Designing a minibinder against a Cupriavidus lacunae protein

A methionine on one of the target's helices lies in the middle of this binding site, with two tyrosines nearby and charged residues at the edges. The target is the Rv2525c-like glycoside hydrolase-like domain-containing protein of Cupriavidus lacunae, possibly just one domain of it.

Target sequence: MVQCHREQSMTSIIDVSSACGSKATALNAAGIKTVIRYYSRDTIRPSKRLTQTEAEQLMEAGLRLCIVHEGRFGDKAANFERATGVADAMYARTYGASIIRQPARSTIYFGIDFDASTSEIRDRVIPYFQGIADALAAPTGEPDYMVGVYGSGATCEAILDAGLAELAWLAQSTG

The 70-residue binder lays four strands across the site.

Starting sequence: MITEEELKARVASFAERRGLRLLDSAALEIDDGRIIVNLVFEDDRGGQYVAQASNRDPEDISLYRLPDAR

Folding the sequences together gives this model.
């Protein structure tokens, strides 16, 4: 299973919130190299979650996967805190390990799906990522996964500068 | 076979007897029918813990104390 890199061109990357394994060959033929797919602890749309079968279909067609965790409450600052980061990271780690078989030391991105202000980053998003880091370091025997941040430029910069993520993915935001 | 809800309740009771309060939870069902639960707790001083258990061995509850918040 292959992790994406932030250097991929935007024309070769798609972000898909529903299952697309049946389209894998067509996506590859159209020049897509990387598909962003989701682990999602708390979603009302089951097809948002990447399944093992879908992951195999995409990789067999020569596509790379970029993994993002994004819960249904990921669009409001009030829903971000240390404990939520712990819960999201534990879920994503177990899902990657037990359902997808995501390779150890590959990246899981955690999504901040709003334009967080400076105070929201300081008071909500940073504690959220601190929780993620601590949870992923817990000695559960599950794989060590690296942390990425998926969000606005300001959010990504702040989390990288705090040493709380290794990689960043800029979310395309219109609002 | 123990249900997801029964497994969560068992883990929550285990931690509550140790003075911990439940903050959050999640469960996963693996393709082979195994259920794994992850629960997050807090003690009186704000220290946080994670617990894991499986329906395949529900008496084997793992509990880990996390570092204090930075």
């Amino acid at each position: 299973m292959v992790q994406c890199h932030r250097e991929q061109s935007m024309t070769s990357i798609i972000d898909v919130s529903s299952a697309c394994g049946s389209k894998a060959t067509a996506l590859n033929a159209a020049g897509i190299k990387t598909v962003i797919r989701y682990y999602s602890r708390d979603t009302i749309r089951p097809s948002k979650r990447l399944t093992q079968t879908e992951a195999e279909q995409l990789m067999e067609a020569g596509l790379r996967l970029c993994i993002v965790h994004e819960g249904r409450f990921g669009d409001k600052a009030a829903n971000f805190e240390r404990a939520t980061g712990v819960a999201d990271a534990m879920y994503a780690r177990t899902y990657g390990a037990s359902i997808i078989r995501q390779p150890a030391r590959s990246t899981i991105y955690f999504g901040i799906d709003f334009d967080a202000s400076t105070s929201e980053i300081r008071d909500r998003v940073i504690p959220y990522f601190q929780g993620i880091a601590d949870a992923l370091a817990a000695p559960t025997g599950e794989p060590d996964y690296m942390v990425g941040v998926y969000g606005s430029g300001a959010t990504c910069e702040a989390i990288l500068d705090a040493g709380l993520a290794e990689l960043a993915w800029l979310a395309q935001s219109t609002g | 076979m123990i249900t997801e809800e029964e497994l969560k309740a068992r883990v929550a009771s285990f931690a509550e007897r140790r003075g911990l309060r439940l903050l959050d939870s999640a469960a996963l069902e693996i393709d082979d029918g195994r259920i794994i639960v992850n629960l997050v707790f807090e003690d009186d001083r704000g220290g946080q813990y994670v617990a894991q258990a499986s329906n395949r061995d529900p008496e084997d509850i793992s509990l880990y104390r996390l570092p204090d918040a930075r």

All structures and binding changes here come from computation, with nothing measured at the bench. Each step makes replacements in the template, the best design so far, and is compared with it.

Step 1. Problem: What do L28E and E29D in strand 1, together with V40A in strand 2, do to binding? Solution: They are predicted to diminish it sharply. E28 gains a salt bridge to target R49 but loses target I99, and charge probably suits the neighboring tyrosines poorly. A40 no longer reaches target V86 and A87, while position 29 still only grazes target I99. The blame cannot be divided, and the template stays.

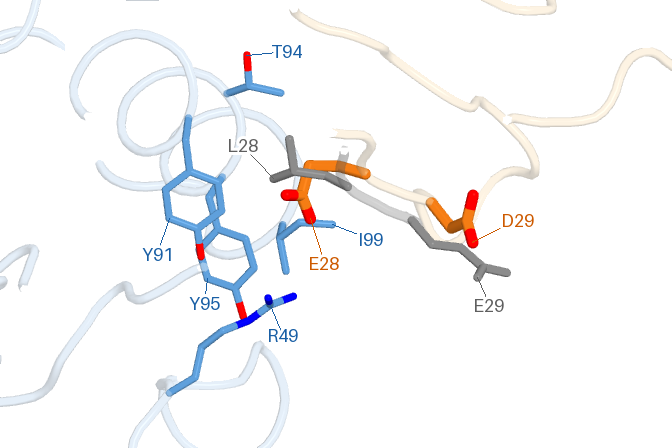
L28E and E29D near target R49, Y91, Y95 and I99, with old side chains gray, new ones orange and target residues blue. In every panel, a dashed line is a polar contact in that particular model; the discussion ignores those that don't recur across predictions.

Step 2. Problem: How does L66F, in strand 4, fare? Solution: The variant is expected to be a much weaker binder. Phenylalanine keeps leucine's contact with target V86 and adds D134 and A135, but binder N38 loses its hydrogen bonds to target M90 and T94. The ring may shift the sheet, and it is not kept.

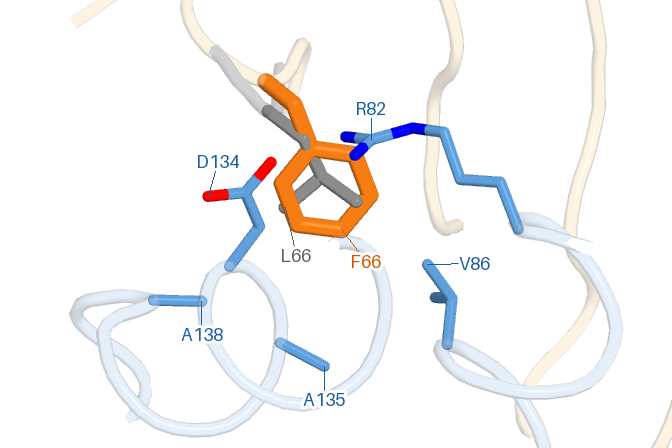
L66F beside target V86, D134 and A135.

Step 3. Problem: What about L66M? Solution: This too is predicted to diminish binding greatly. Methionine leaves target V86 for D134 and A135. Both replacements reach farther than leucine, suggesting that its compact shape fits best, so L66 remains.

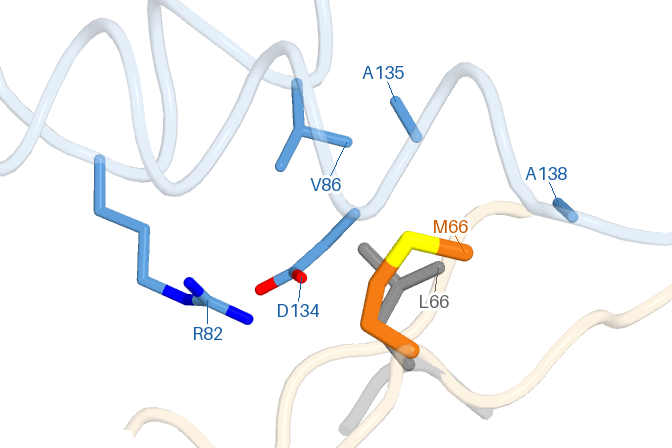
L66M with target V86, D134 and A135.

Step 4. Problem: What follows from I30Y in strand 1? Solution: A far weaker binder is expected. Isoleucine rests against target S98 and I99, whereas tyrosine hydrogen-bonds to S98 and gives up I99. The polar bond seems a poor trade for hydrophobic contact, and I30 stays.

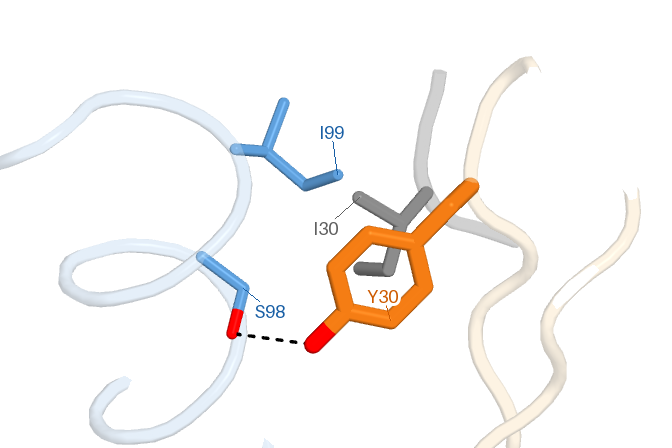
I30Y next to target S98 and I99.

Step 5. Problem: How does the loop replacement A69F affect binding? Solution: It is predicted to diminish binding steeply. Alanine lies against target R82, but phenylalanine finds no lasting partner, perhaps because it cannot fit there. It is discarded.

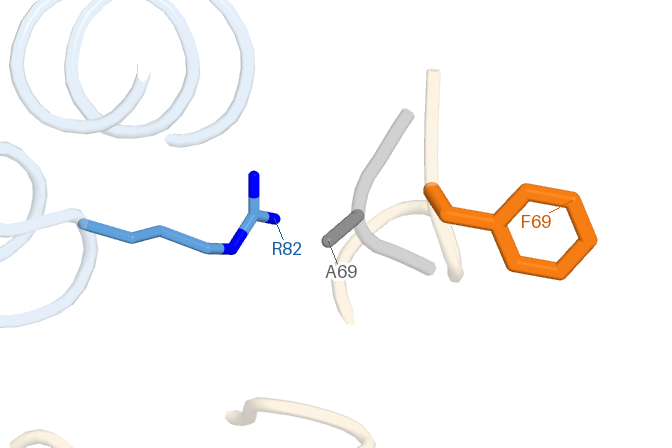
A69F and target R82.

Step 6. Problem: And D68W, in the same loop? Solution: Again, expect a much weaker binder. Aspartate has no stable target contact, and tryptophan merely brushes target D134. The contacts leave this drop unexplained, and D68 is retained.

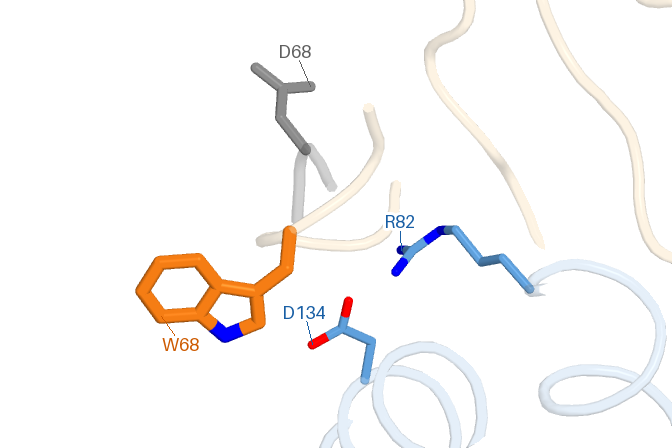
D68W near target R82 and D134.

Step 7. Problem: What does A26T do in strand 1? Solution: It is predicted to boost binding and enters the template. Threonine touches target R41 and Y91 just as alanine does, while binder S25 loses a backbone hydrogen bond to R41. Contacts do not account for the gain, though threonine's preference for strands may help.

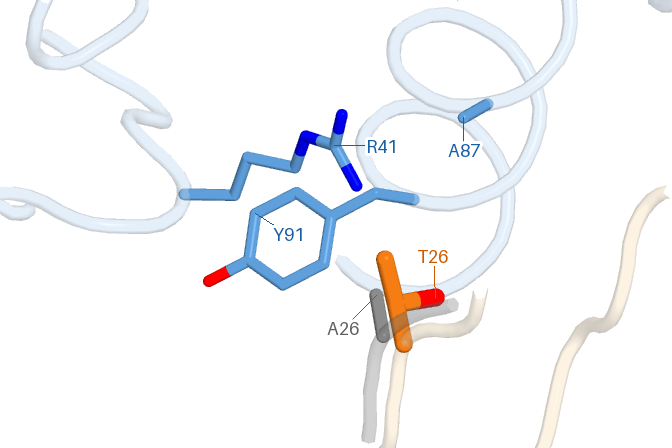
A26T among target R41, A87 and Y91.

Step 8. Problem: What is the effect of D24I, also in strand 1? Solution: This design is expected to be a stronger binder and becomes the template. Aspartate forms a salt bridge with target R41 and touches A87. Isoleucine gives up the bridge but covers target A83, T84 and A87. These small helical residues apparently favor a nonpolar neighbor over an exposed ion pair.

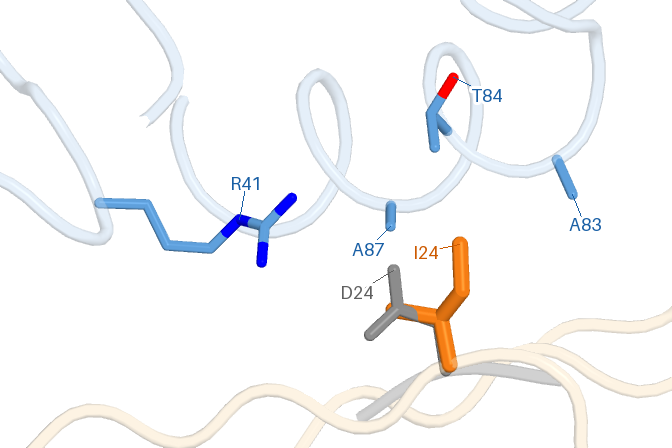
D24I with target R41, A83, T84 and A87.

Step 9. Problem: How does N38D, in strand 2, compare? Solution: It is expected to be a weaker binder. Aspartate keeps the contact with target M90 but loses asparagine's hydrogen bond to T94. It cannot donate as an amide does, and its charge probably sits badly beside methionine. N38 stays.

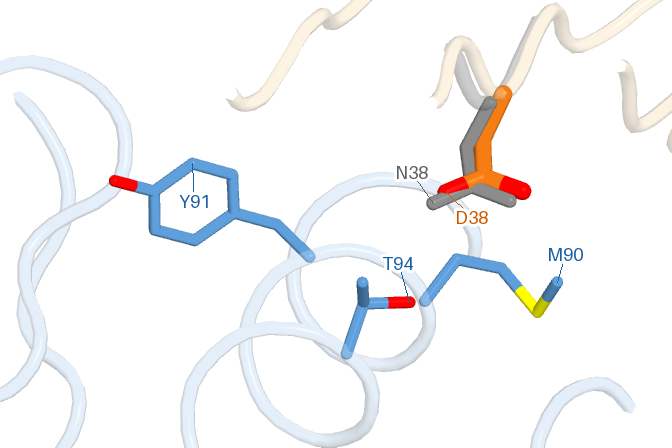
N38D by target M90, Y91 and T94.

Step 10. Problem: What comes of Q52R in strand 3? Solution: Predicted binding is about unchanged. Glutamine's hydrogen bond to target E142 becomes a salt bridge, and arginine also touches target T140 and bonds to T94. Binder N38 loses its own bond to T94, which may cancel the benefit. The template keeps Q52.

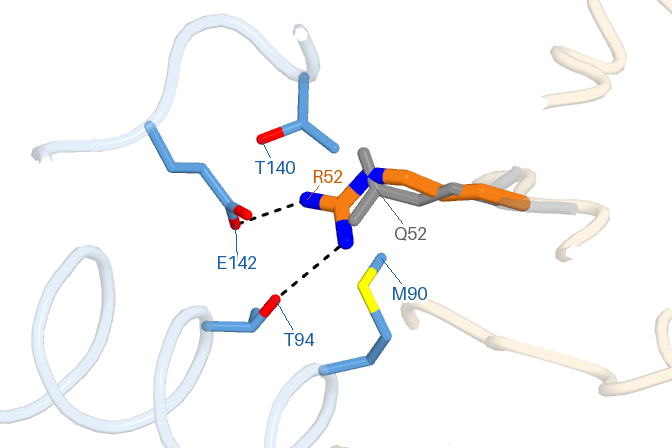
Q52R with target T94, T140 and E142.

Step 11. Problem: What happens with T26I in strand 1, P67Y in strand 4 and R70M in the following loop? Solution: Together they are predicted to diminish binding severely. I26 adds contacts with target A87 and Y91. However, Y67 loses proline's backbone hydrogen bond to target R82, and M70 trades a salt bridge with target D134 for contact with Q130. Those losses are plausible causes, but no replacement is isolated, and none is kept.

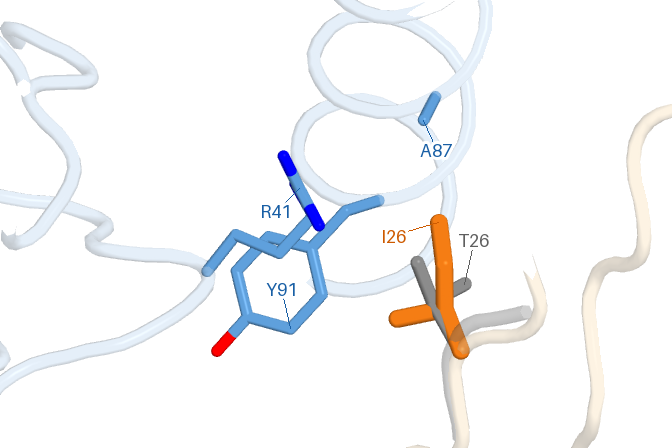
T26I beside target R41, A87 and Y91.

Step 12. Problem: Does D31P, in the loop after strand 1, change anything? Solution: Binding is expected to hold roughly level. Aspartate makes no persistent contact and proline only skims target I99, so the position seems peripheral. The template is unaltered.

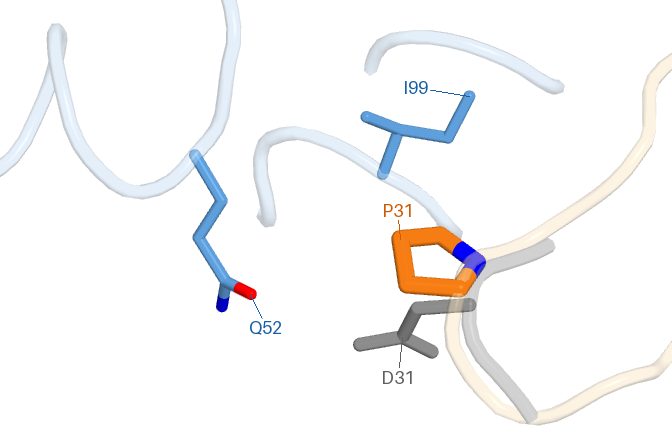
D31P near target Q52 and I99.

Step 13. Problem: How do I24M and E29R in strand 1 combine with V40Y in strand 2? Solution: The result is expected to be a far weaker binder. M24 keeps isoleucine's partners, and position 29 remains marginal. Y40 holds target V86 but swaps A87 for A83. Its bulk may crowd the helix, though the three effects cannot be separated. All are dropped.

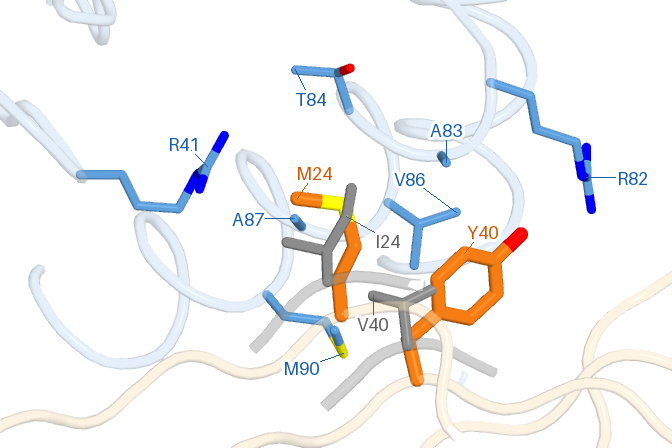
I24M and V40Y against target A83, T84, V86 and A87.

Step 14. Problem: What does Q48H do in strand 3? Solution: Little change in binding is predicted. Like glutamine, histidine hydrogen-bonds to target R82 and lies against R82 and A83, so either seems able to do the job. Q48 stays in the template.

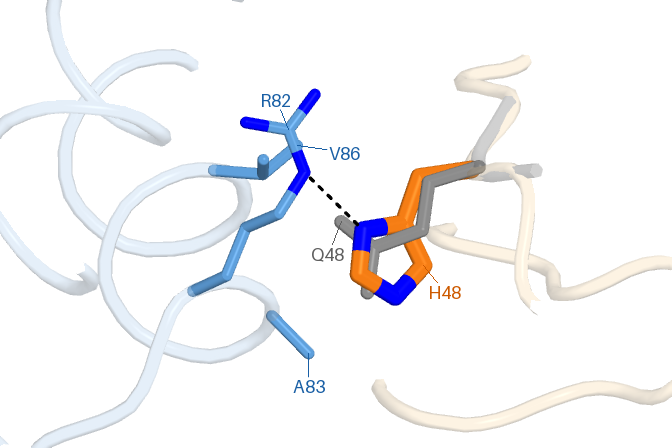
Q48H next to target R82 and A83.

Step 15. Problem: What about I36L, Q48K and L66F, in strands 2, 3 and 4? Solution: The set is predicted to diminish binding drastically and is rejected. The original residues touch target T94, R82 and A83, and V86, respectively, but the variant cannot be placed reliably enough to read its contacts. L66F is already unfavorable alone, and K48 might repel target R82.

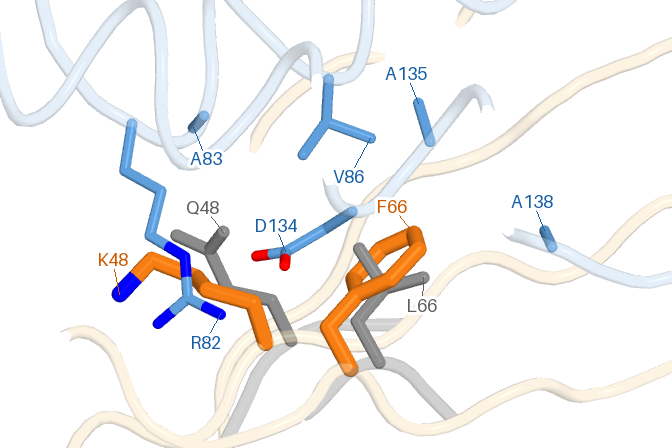
L66F and Q48K near target R82, V86 and D134.

Step 16. Problem: What results from L28V in strand 1 with Q48H and Q52R in strand 3? Solution: The trio is predicted to boost binding and is carried forward. V28 keeps leucine's contacts with target Y91, T94, Y95 and I99. H48 preserves the bond to target R82, and R52 forms the salt bridge to target E142, this time with binder N38 still bonded to T94. Q48H and Q52R are each neutral alone, but L28V is never tried alone, so the credit belongs to the combination.

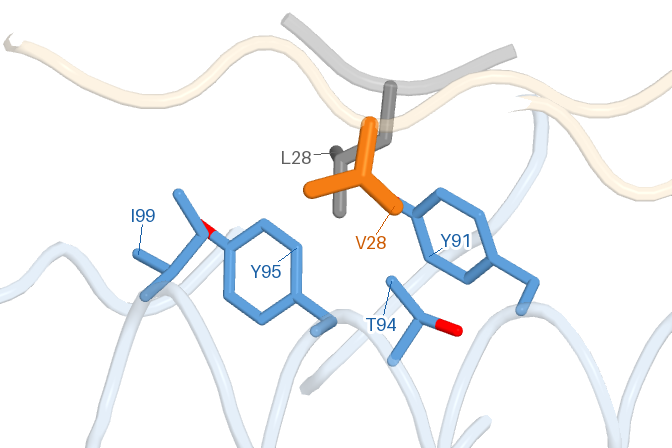
L28V against target Y91, T94, Y95 and I99.

The best design overall carries D24I, A26T, L28V, Q48H and Q52R. It is expected to be a much stronger binder than the start, and its interface is modelled with confidence.

Final sequence: MITEEELKARVASFAERRGLRLLISTAVEIDDGRIIVNLVFEDDRGGHYVARASNRDPEDISLYRLPDAR

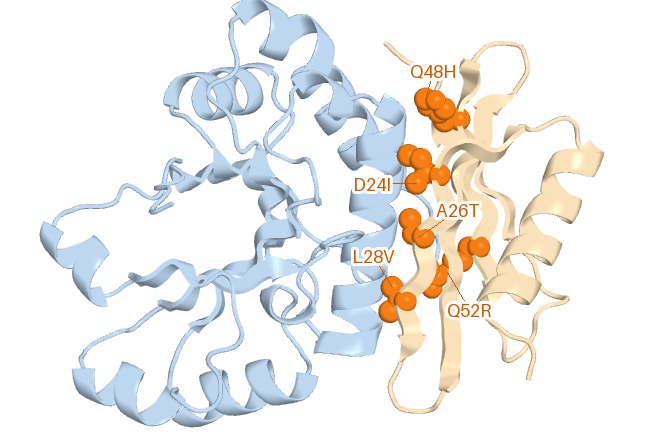
The whole final complex, with the target pale blue, the binder pale orange and side chains that differ from the start as orange spheres.

The predictions favor compact, branched side chains along the target's helices. These are binder I24 over target A83 and A87, T26 by R41 and Y91, V28 and I30 around Y95, S98 and I99, and V40 and L66 on V86. At the center, binder V50 and the neutral amide N38 cover target M90, with N38 also bonding to T94.

At the edges, the favored design uses polar partners: glutamine or histidine at binder position 48 and the P67 backbone for target R82, R52 for target E142, and R70 for target D134. The predictions argue against aromatic rings at binder positions 30, 66, 68 and 69, methionine at 66 and negative charge at 24 or 38. Less certainly, they disfavor charge at 28 and resizing V40. A new salt bridge or an extra contact is not enough by itself to improve predicted binding.